The target is an anti-sigma factor antagonist from Bacillota, and the starting design is a 66-residue minibinder that meets it with two helices.

Target: MGFRKEIIEREGKPPIINLYGELDIYATQDFKNDSIELLKSSQDDLYLDFTNLDYIDSTGLGALISILKESQEIGKNIYLIEVNDRIRKLFKITQLEDMFKFIGEIDE

Starting design: EREERERLREREERIEILIRRLFRLLFLADLRSGGGSSSAATAARIAAMNRLIREFFELDEELRRQ

Backbone model:
Amino acid sequence: MGFRKEIIEREGKPPIINLYGELDIYATQDFKNDSIELLKSSQDDLYLDFTNLDYIDSTGLGALISILKESQEIGKNIYLIEVNDRIRKLFKITQLEDMFKFIGEIDE
Amino acid sequence: EREERERLREREERIEILIRRLFRLLFLADLRSGGGSSSAATAARIAAMNRLIREFFELDEELRRQ
Repeated sequence: MGFRKEIIEREGKPPIINLYGELDIYATQDFKNDSIELLKSSQDDLYLDFTNLDYIDSTGLGALISILKESQEIGKNIYLIEVNDRIRKLFKITQLEDMFKFIGEIDE
Repeated sequence: EREERERLREREERIEILIRRLFRLLFLADLRSGGGSSSAATAARIAAMNRLIREFFELDEELRRQ
């Protein structure tokens, strides 16, 4: 099962990256680079939508940490949408849960 | 069976502990030090941790089906 992402830019609203499949070592570099580039070019916070993400490993978590550090340096927030219970539990056991902001869907 | 479910839960708990310890060593320590150690040893540890993560997800799925 591969990885795919879809960047959604909306007029007057924060950008969203929809994640699909498995975020592992084969996908993490491109995902990290594209996310950081979007953070720097956008005027708003960044939303990562986990609805269709089935798997993430340690390199995927590492990429999220790198994206988080960049967001903090430029004063923006990162929100993780619809993280399922299995992946959320991985955030808990790796002690990352308190570092990220989890939401069920984008609110207005 | 109840005994099998208990064995699966115990194994899941052991895997959680291993993942937590390895992740701290590989990713959080690297953030403080700003660099990696031996690349061959680091790659092997990352691969081992990712095998544990995949097993963790498989066990969690099995326990939810039971």

The binder's first helix lays Ile19, Phe23 and Phe27 against a surface that includes target Ser58, Leu61, Ile65 and Ile93. Its second sets Ile53, Phe56 and Phe57 around target Tyr55, Leu90 and Ile93, while binder Glu12, Glu16 and Asp60 form salt bridges with target Lys89.

All structures and binding effects here are computed predictions, not experimental findings. Each round changes the template, meaning the best design so far, and only improvements are carried forward.

Q: Is predicted binding lost with I19T?

A: Yes, it declines. Binder Ile19, in the first helix, rests against target Ile93. Threonine is smaller and more polar, so it probably suits this hydrophobic neighbor less well, though the variant cannot be placed reliably.

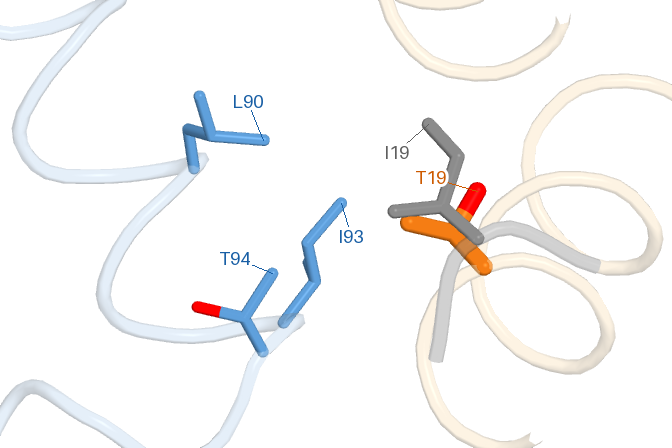
I19T near target Leu90, Ile93 and Thr94, with the old side chain gray, the new one orange and target residues blue. In every panel, a dashed line is a polar contact in that particular model; the text follows the consensus of the predictions, so the two can differ.

Q: Does I53V weaken or strengthen predicted binding?

A: Neither; it's steady. Binder Ile53, in the second helix, touches target Tyr55, Asp57, Ser58 and Leu90. The shorter valine keeps Tyr55 and Leu90, which appears to be enough.

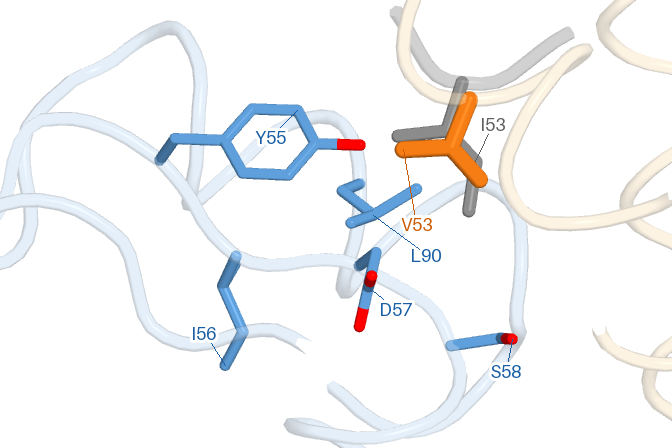
I53V among target Tyr55, Asp57, Ser58 and Leu90.

Q: Is the combined effect of F23H, R24E and N50R on modelled affinity positive, negative or null?

A: Strongly negative, with no dependable pose. In the template, binder Phe23 nestles among target Ser58, Leu61, Ile65, Thr94 and Leu96, Asn50 hydrogen-bonds to target Ser58, and binder Arg24 only grazes target Gln95. Histidine may be too polar for the first site and arginine too long for the second.

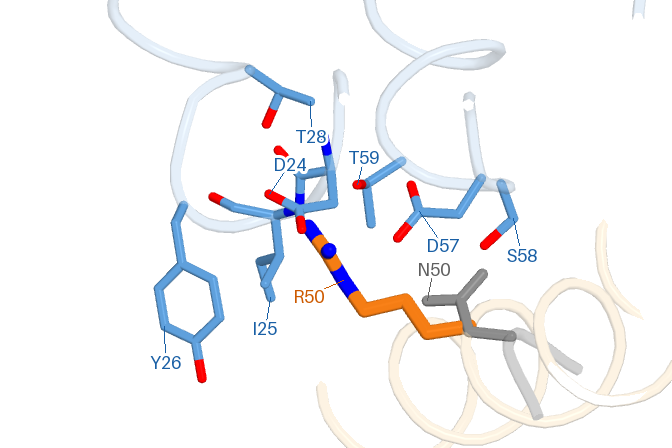
N50R, overlaid on the template's pose, near target Asp24, Asp57, Ser58 and Thr59.

Q: Is the version with F23R, N50Q and F57E predicted to bind better than the template?

A: No, it's a far poorer binder, and its placement is uncertain. Binder Phe57 normally lies against target Tyr55, Arg86, Ile87 and Leu90. Replacing both rings with charges probably disfavors burial, while glutamine may overshoot the hydrogen bonds to target Ser58.

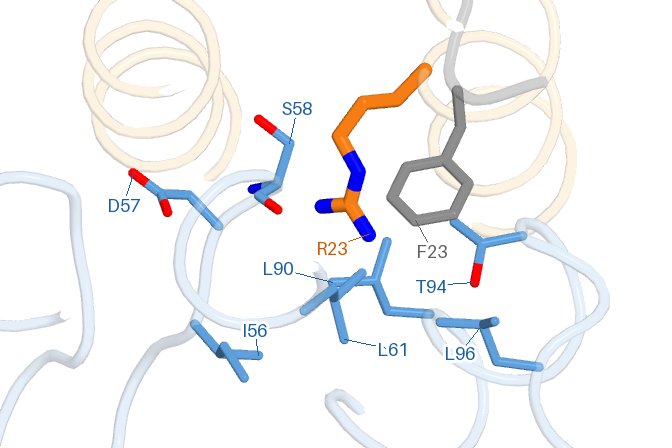
F23R, overlaid on the template's pose, near target Ser58, Leu61, Thr94 and Leu96.

Q: What's the likely effect of R20D, I46V and I53V?

A: Likely a loss in binding, with no clear pose. Binder Arg20 leans on target Gln95, and binder Ile46 skims target Ser58 and Thr59. Both replacements are shorter, and aspartate also reverses a charge. Since I53V alone is neutral, suspicion falls on the other changes or the combination.

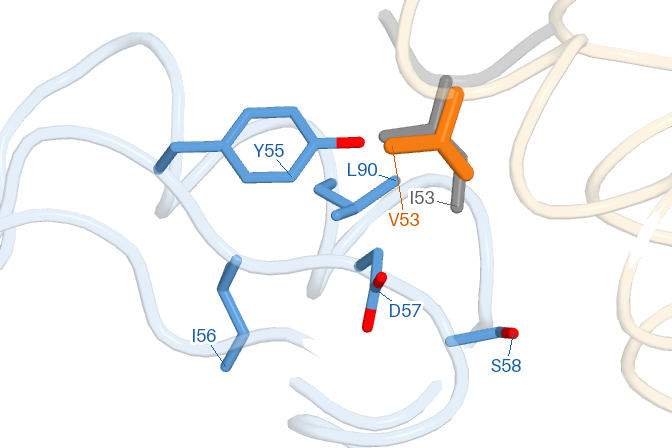
I53V beside target Tyr55, Asp57, Ser58 and Leu90.

Q: Is modelled binding lost with I46L, N50V and F57L?

A: Yes, it drops sharply, leaving no trustworthy pose. Binder position 46 is peripheral, but valine cannot make Asn50's side-chain hydrogen bonds to target Ser58. Leucine also offers less surface than binder Phe57 to target Tyr55 and Leu90. Either could contribute.

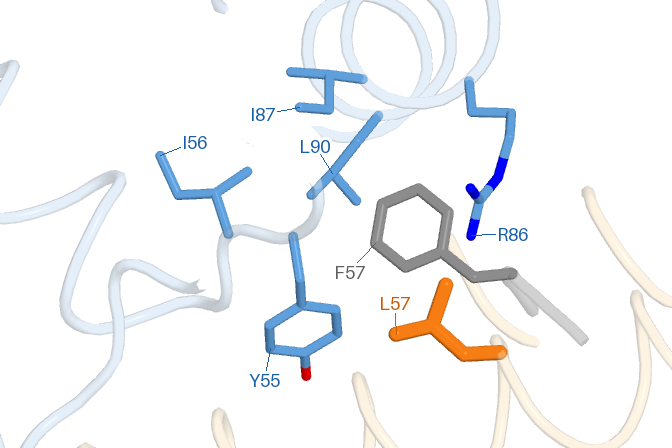
F57L, overlaid on the template's pose, near target Tyr55, Arg86, Ile87 and Leu90.

Q: Do F23L, L31E and D60K weaken or strengthen predicted binding?

A: They weaken it greatly, and the complex is poorly defined. Leucine may underfill the site of binder Phe23, and binder Lys60 would put a like charge where aspartate pairs with target Lys89. Binder Leu31 merely brushes target Lys69. The individual costs are unresolved.

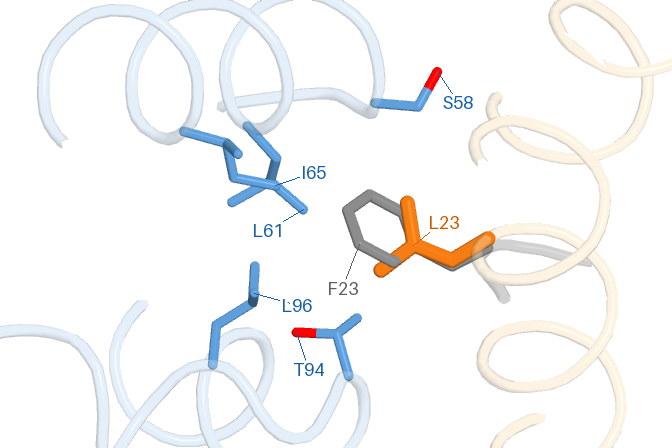
F23L among target Ser58, Leu61, Ile65, Thr94 and Leu96.

Q: Is the effect of M49L on computed affinity positive, negative or null?

A: Strongly positive, and this becomes the template. Binder position 49, in the second helix, touches target Ser58 before and after, so the contacts do not explain the gain. Leucine is less flexible than methionine and may settle the helix better.

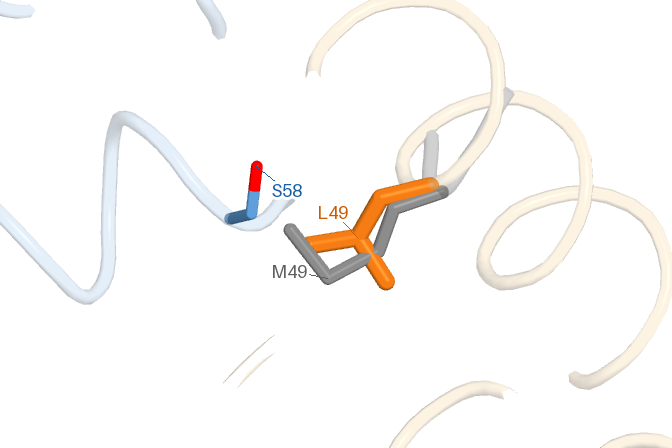
M49L beside target Ser58.

Q: Is the design with N50R, I53M and F57V expected to outperform the template?

A: No, it's predicted to bind far more poorly, without a reliable pose. Binder Asn50 now hydrogen-bonds to both Asp57 and Ser58 of the target, a close fit that arginine probably cannot copy. Flexible methionine and small valine also reshape the binder surface covering target Tyr55 and Leu90.

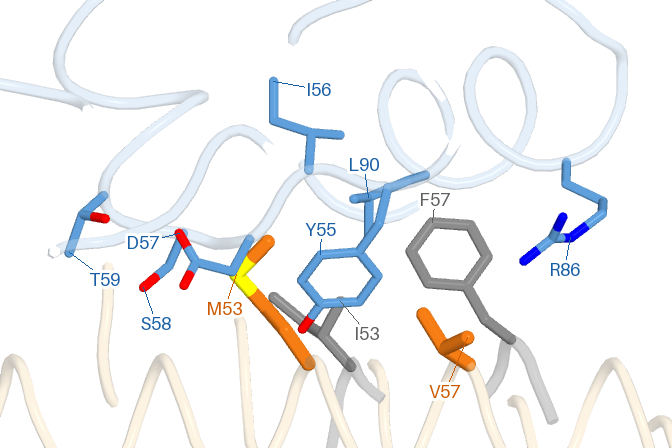
I53M and F57V, overlaid on the template's pose, near target Tyr55, Ser58, Arg86 and Leu90.

Q: What's the likely effect of F27N, F56Q and F57V?

A: Likely a large loss in binding, and the pose is unresolved. Three binder rings disappear: Phe27 from target Ser58 and Gly62, Phe56 from target Lys89 and Ile93, and Phe57 from the patch around target Leu90. Smaller or polar replacements presumably bury too little hydrophobic surface.

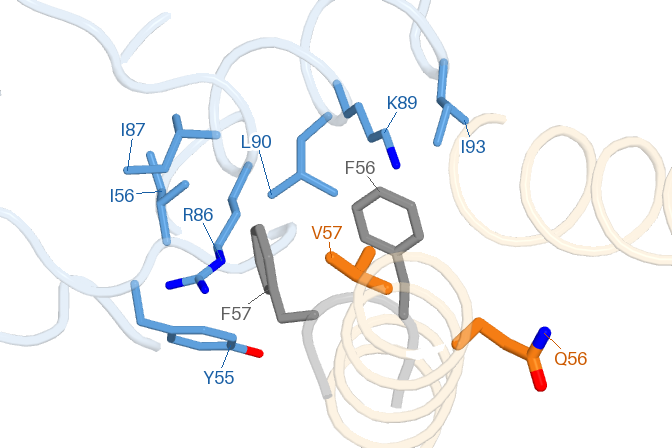
F57V and F56Q near target Tyr55, Lys89, Leu90 and Ile93.

Q: Is predicted binding lost with R14E?

A: No, it's preserved. Neither residue at binder position 14, in the first helix, makes lasting contact with the target. A salt bridge appears between binder Glu61 and target Arg86, without evident benefit.

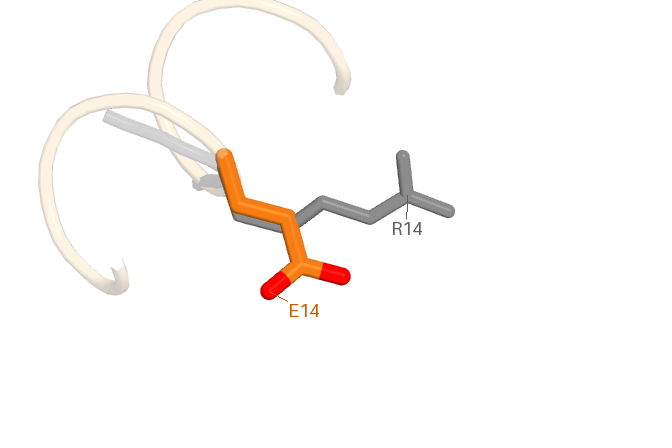
R14E, with no target residue close enough to draw.

Q: Does E16A weaken or strengthen modelled binding?

A: Neither; it holds level. Binder Ala16 still touches target Ile93 but gives up glutamate's salt bridge to target Lys89, against which binder Asp60 now also packs. The bridge seems dispensable, perhaps because other acids lie nearby.

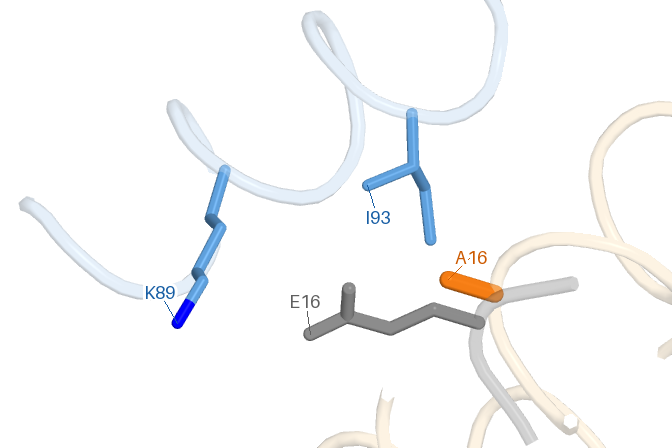
E16A beside target Lys89 and Ile93.

Q: Is the joint effect of F27Y, G36V and R64D on predicted affinity positive, negative or null?

A: Positive, and all three enter the template. Binder Tyr27 keeps the ring against target Ser58 and Gly62 and adds a hydrogen bond to Ser58. Binder Arg64 sits at the fringe of target Asp85 and Arg86, whereas aspartate forms a salt bridge with Arg86, as binder Asp60 now does too. Position 36, in the binder's loop, has no stable target contact either way. The hydrogen bond and charge pairing are both plausible causes, but neither is isolated.

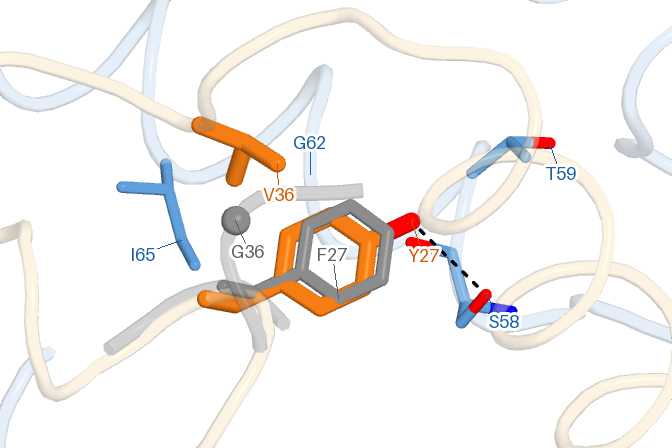
F27Y and G36V, with target Ser58, Thr59, Gly62 and Ile65.

Q: Is the I53V version predicted to bind better than this template?

A: No, they're on par. Binder Val53 retains target Tyr55, Asp57 and Leu90 but lets go of Ser58, while binder Arg54 gains a backbone hydrogen bond with target Tyr55. Again, the smaller branched side chain seems sufficient.

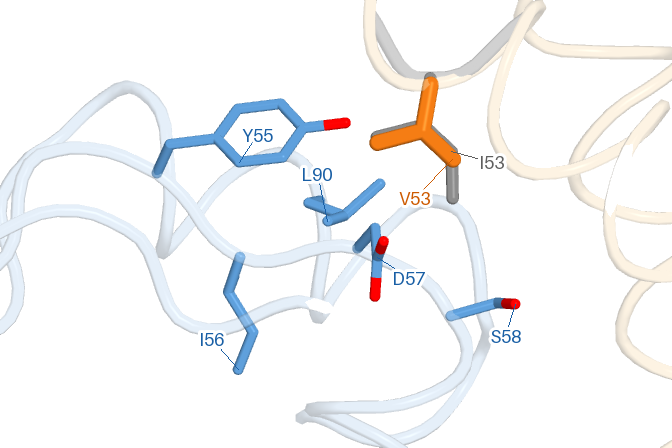
I53V with target Tyr55, Asp57, Ser58 and Leu90.

Q: What's the likely effect of E16S, L28G and Q66L?

A: Likely no real change in binding. Binder Ser16 keeps target Ile93 and loses the Lys89 bridge. Binder Gly28 drops leucine's glancing contact with target Thr94, Gln95 and Leu96, and the binder's last residue stays clear of the target. New contacts, from binder Leu31 to target Leu96 and binder Asp60 to target Arg86, may compensate.

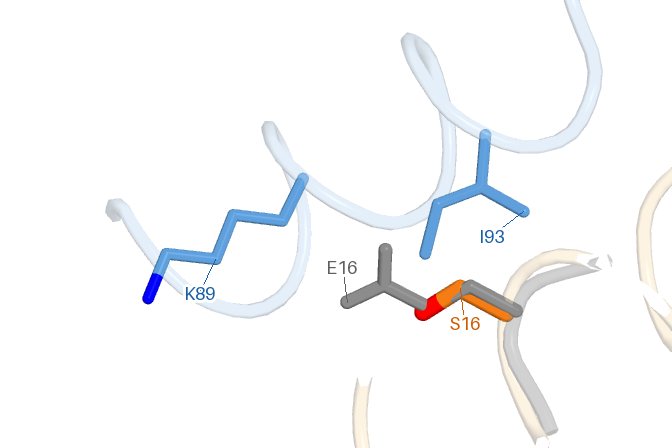
E16S beside target Lys89 and Ile93.

Q: Is computed binding lost with E16T, R20L and R65A?

A: Yes, it falls. Binder Thr16 loses the bridge to target Lys89, but alanine and serine do so harmlessly. Binder Leu20 touches target Thr94 and Gln95 yet lacks arginine's hydrogen bond to the backbone of target Ile93, a possible cause. Binder position 65 stays off the interface, while binder Phe56, Phe57 and Asp60 lose some packing.

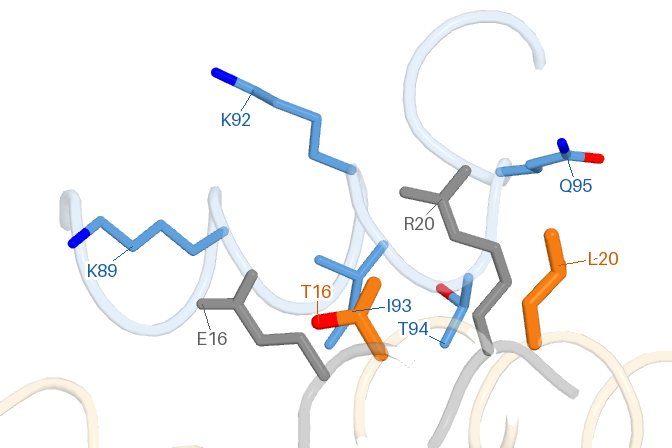
R20L and E16T near target Lys89, Ile93, Thr94 and Gln95.

Q: Does E10R weaken or strengthen predicted binding?

A: Neither; it's steady. Binder position 10, early in the first helix, has no persistent target partner with either charge, which probably explains the tolerance.

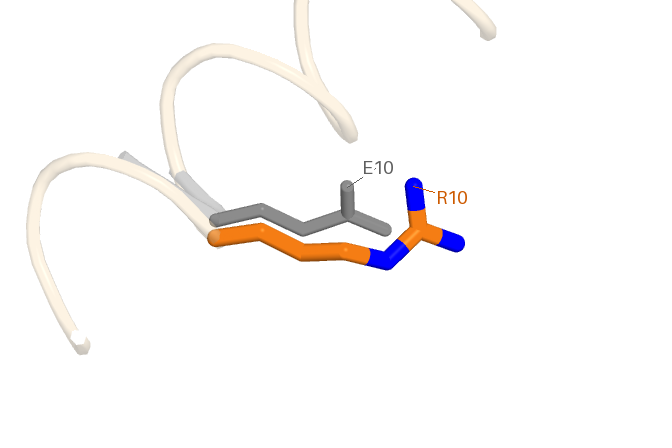
E10R, with no target residue near enough to show.

Q: Is the effect of E16W, D60W and E61W on modelled affinity positive, negative or null?

A: Strongly negative. The binder's new tryptophans all reach the target: Trp16 at Lys89 and Ile93, Trp60 at Asp85, Arg86 and Lys89, and Trp61 at Arg86. However, the salt bridges from binder positions 16 and 60 vanish, as does the one from Asp64. Bulk appears a poor substitute for charge pairing here.

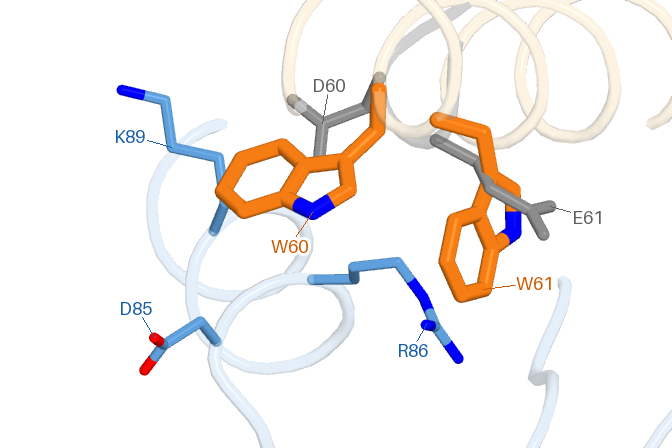
D60W and E61W near target Asp85, Arg86 and Lys89.

Q: Is the design with E16Y, Y27R and E61P predicted to be a better binder than the template?

A: No, it's far poorer. Binder Tyr16 trades the salt bridge with target Lys89 for a hydrogen bond, and binder Arg27 abandons target Ser58 and Gly62. Binder Pro61 touches target Arg86 but may distort its own helix. Binder Phe23 slips off target Ser58 and Ile65, and binder Asp60 loses its bridge to target Arg86. Fresh contacts from binder Leu28 and Arg32 apparently cannot make up for this.

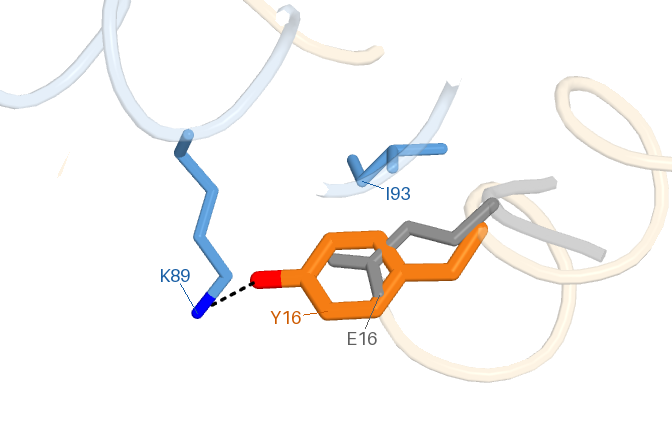
E16Y beside target Lys89 and Ile93.

The best design overall carries M49L, F27Y, G36V and R64D. It is predicted to bind far better than the start, with a confidently modelled interface.

Final design: EREERERLREREERIEILIRRLFRLLYLADLRSGGVSSSAATAARIAALNRLIREFFELDEELDRQ

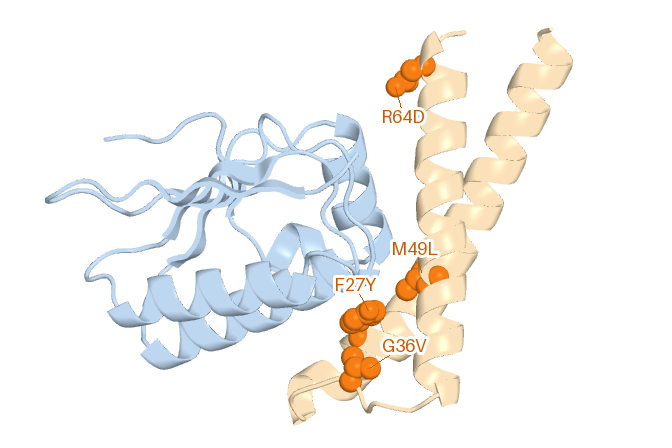
The final complex, with the target pale blue, the binder pale orange and the changed side chains as orange spheres.

For this target, the predictions favor a hydrophobic center on the binder: isoleucine at 19, isoleucine or valine at 53, and aromatic rings at 23, 27, 56 and 57. Around target Ser58 they favor binder Leu49, the clearest single gain, with Asn50 and Tyr27 supplying hydrogen bonds. At the edges they favor binder Arg20 by the backbone of target Ile93, and binder Asp60 and Asp64 facing the target's basic Arg86 and Lys89. Binder positions 10 and 14 tolerate charge reversal, and 16 accepts a small residue.

The predictions disfavor shrinking the central rings or putting charges in their place, exchanging binder Asn50, and replacing Asp60 with a basic or bulky residue. Those warnings come from combined changes, so the share owed to each position remains uncertain.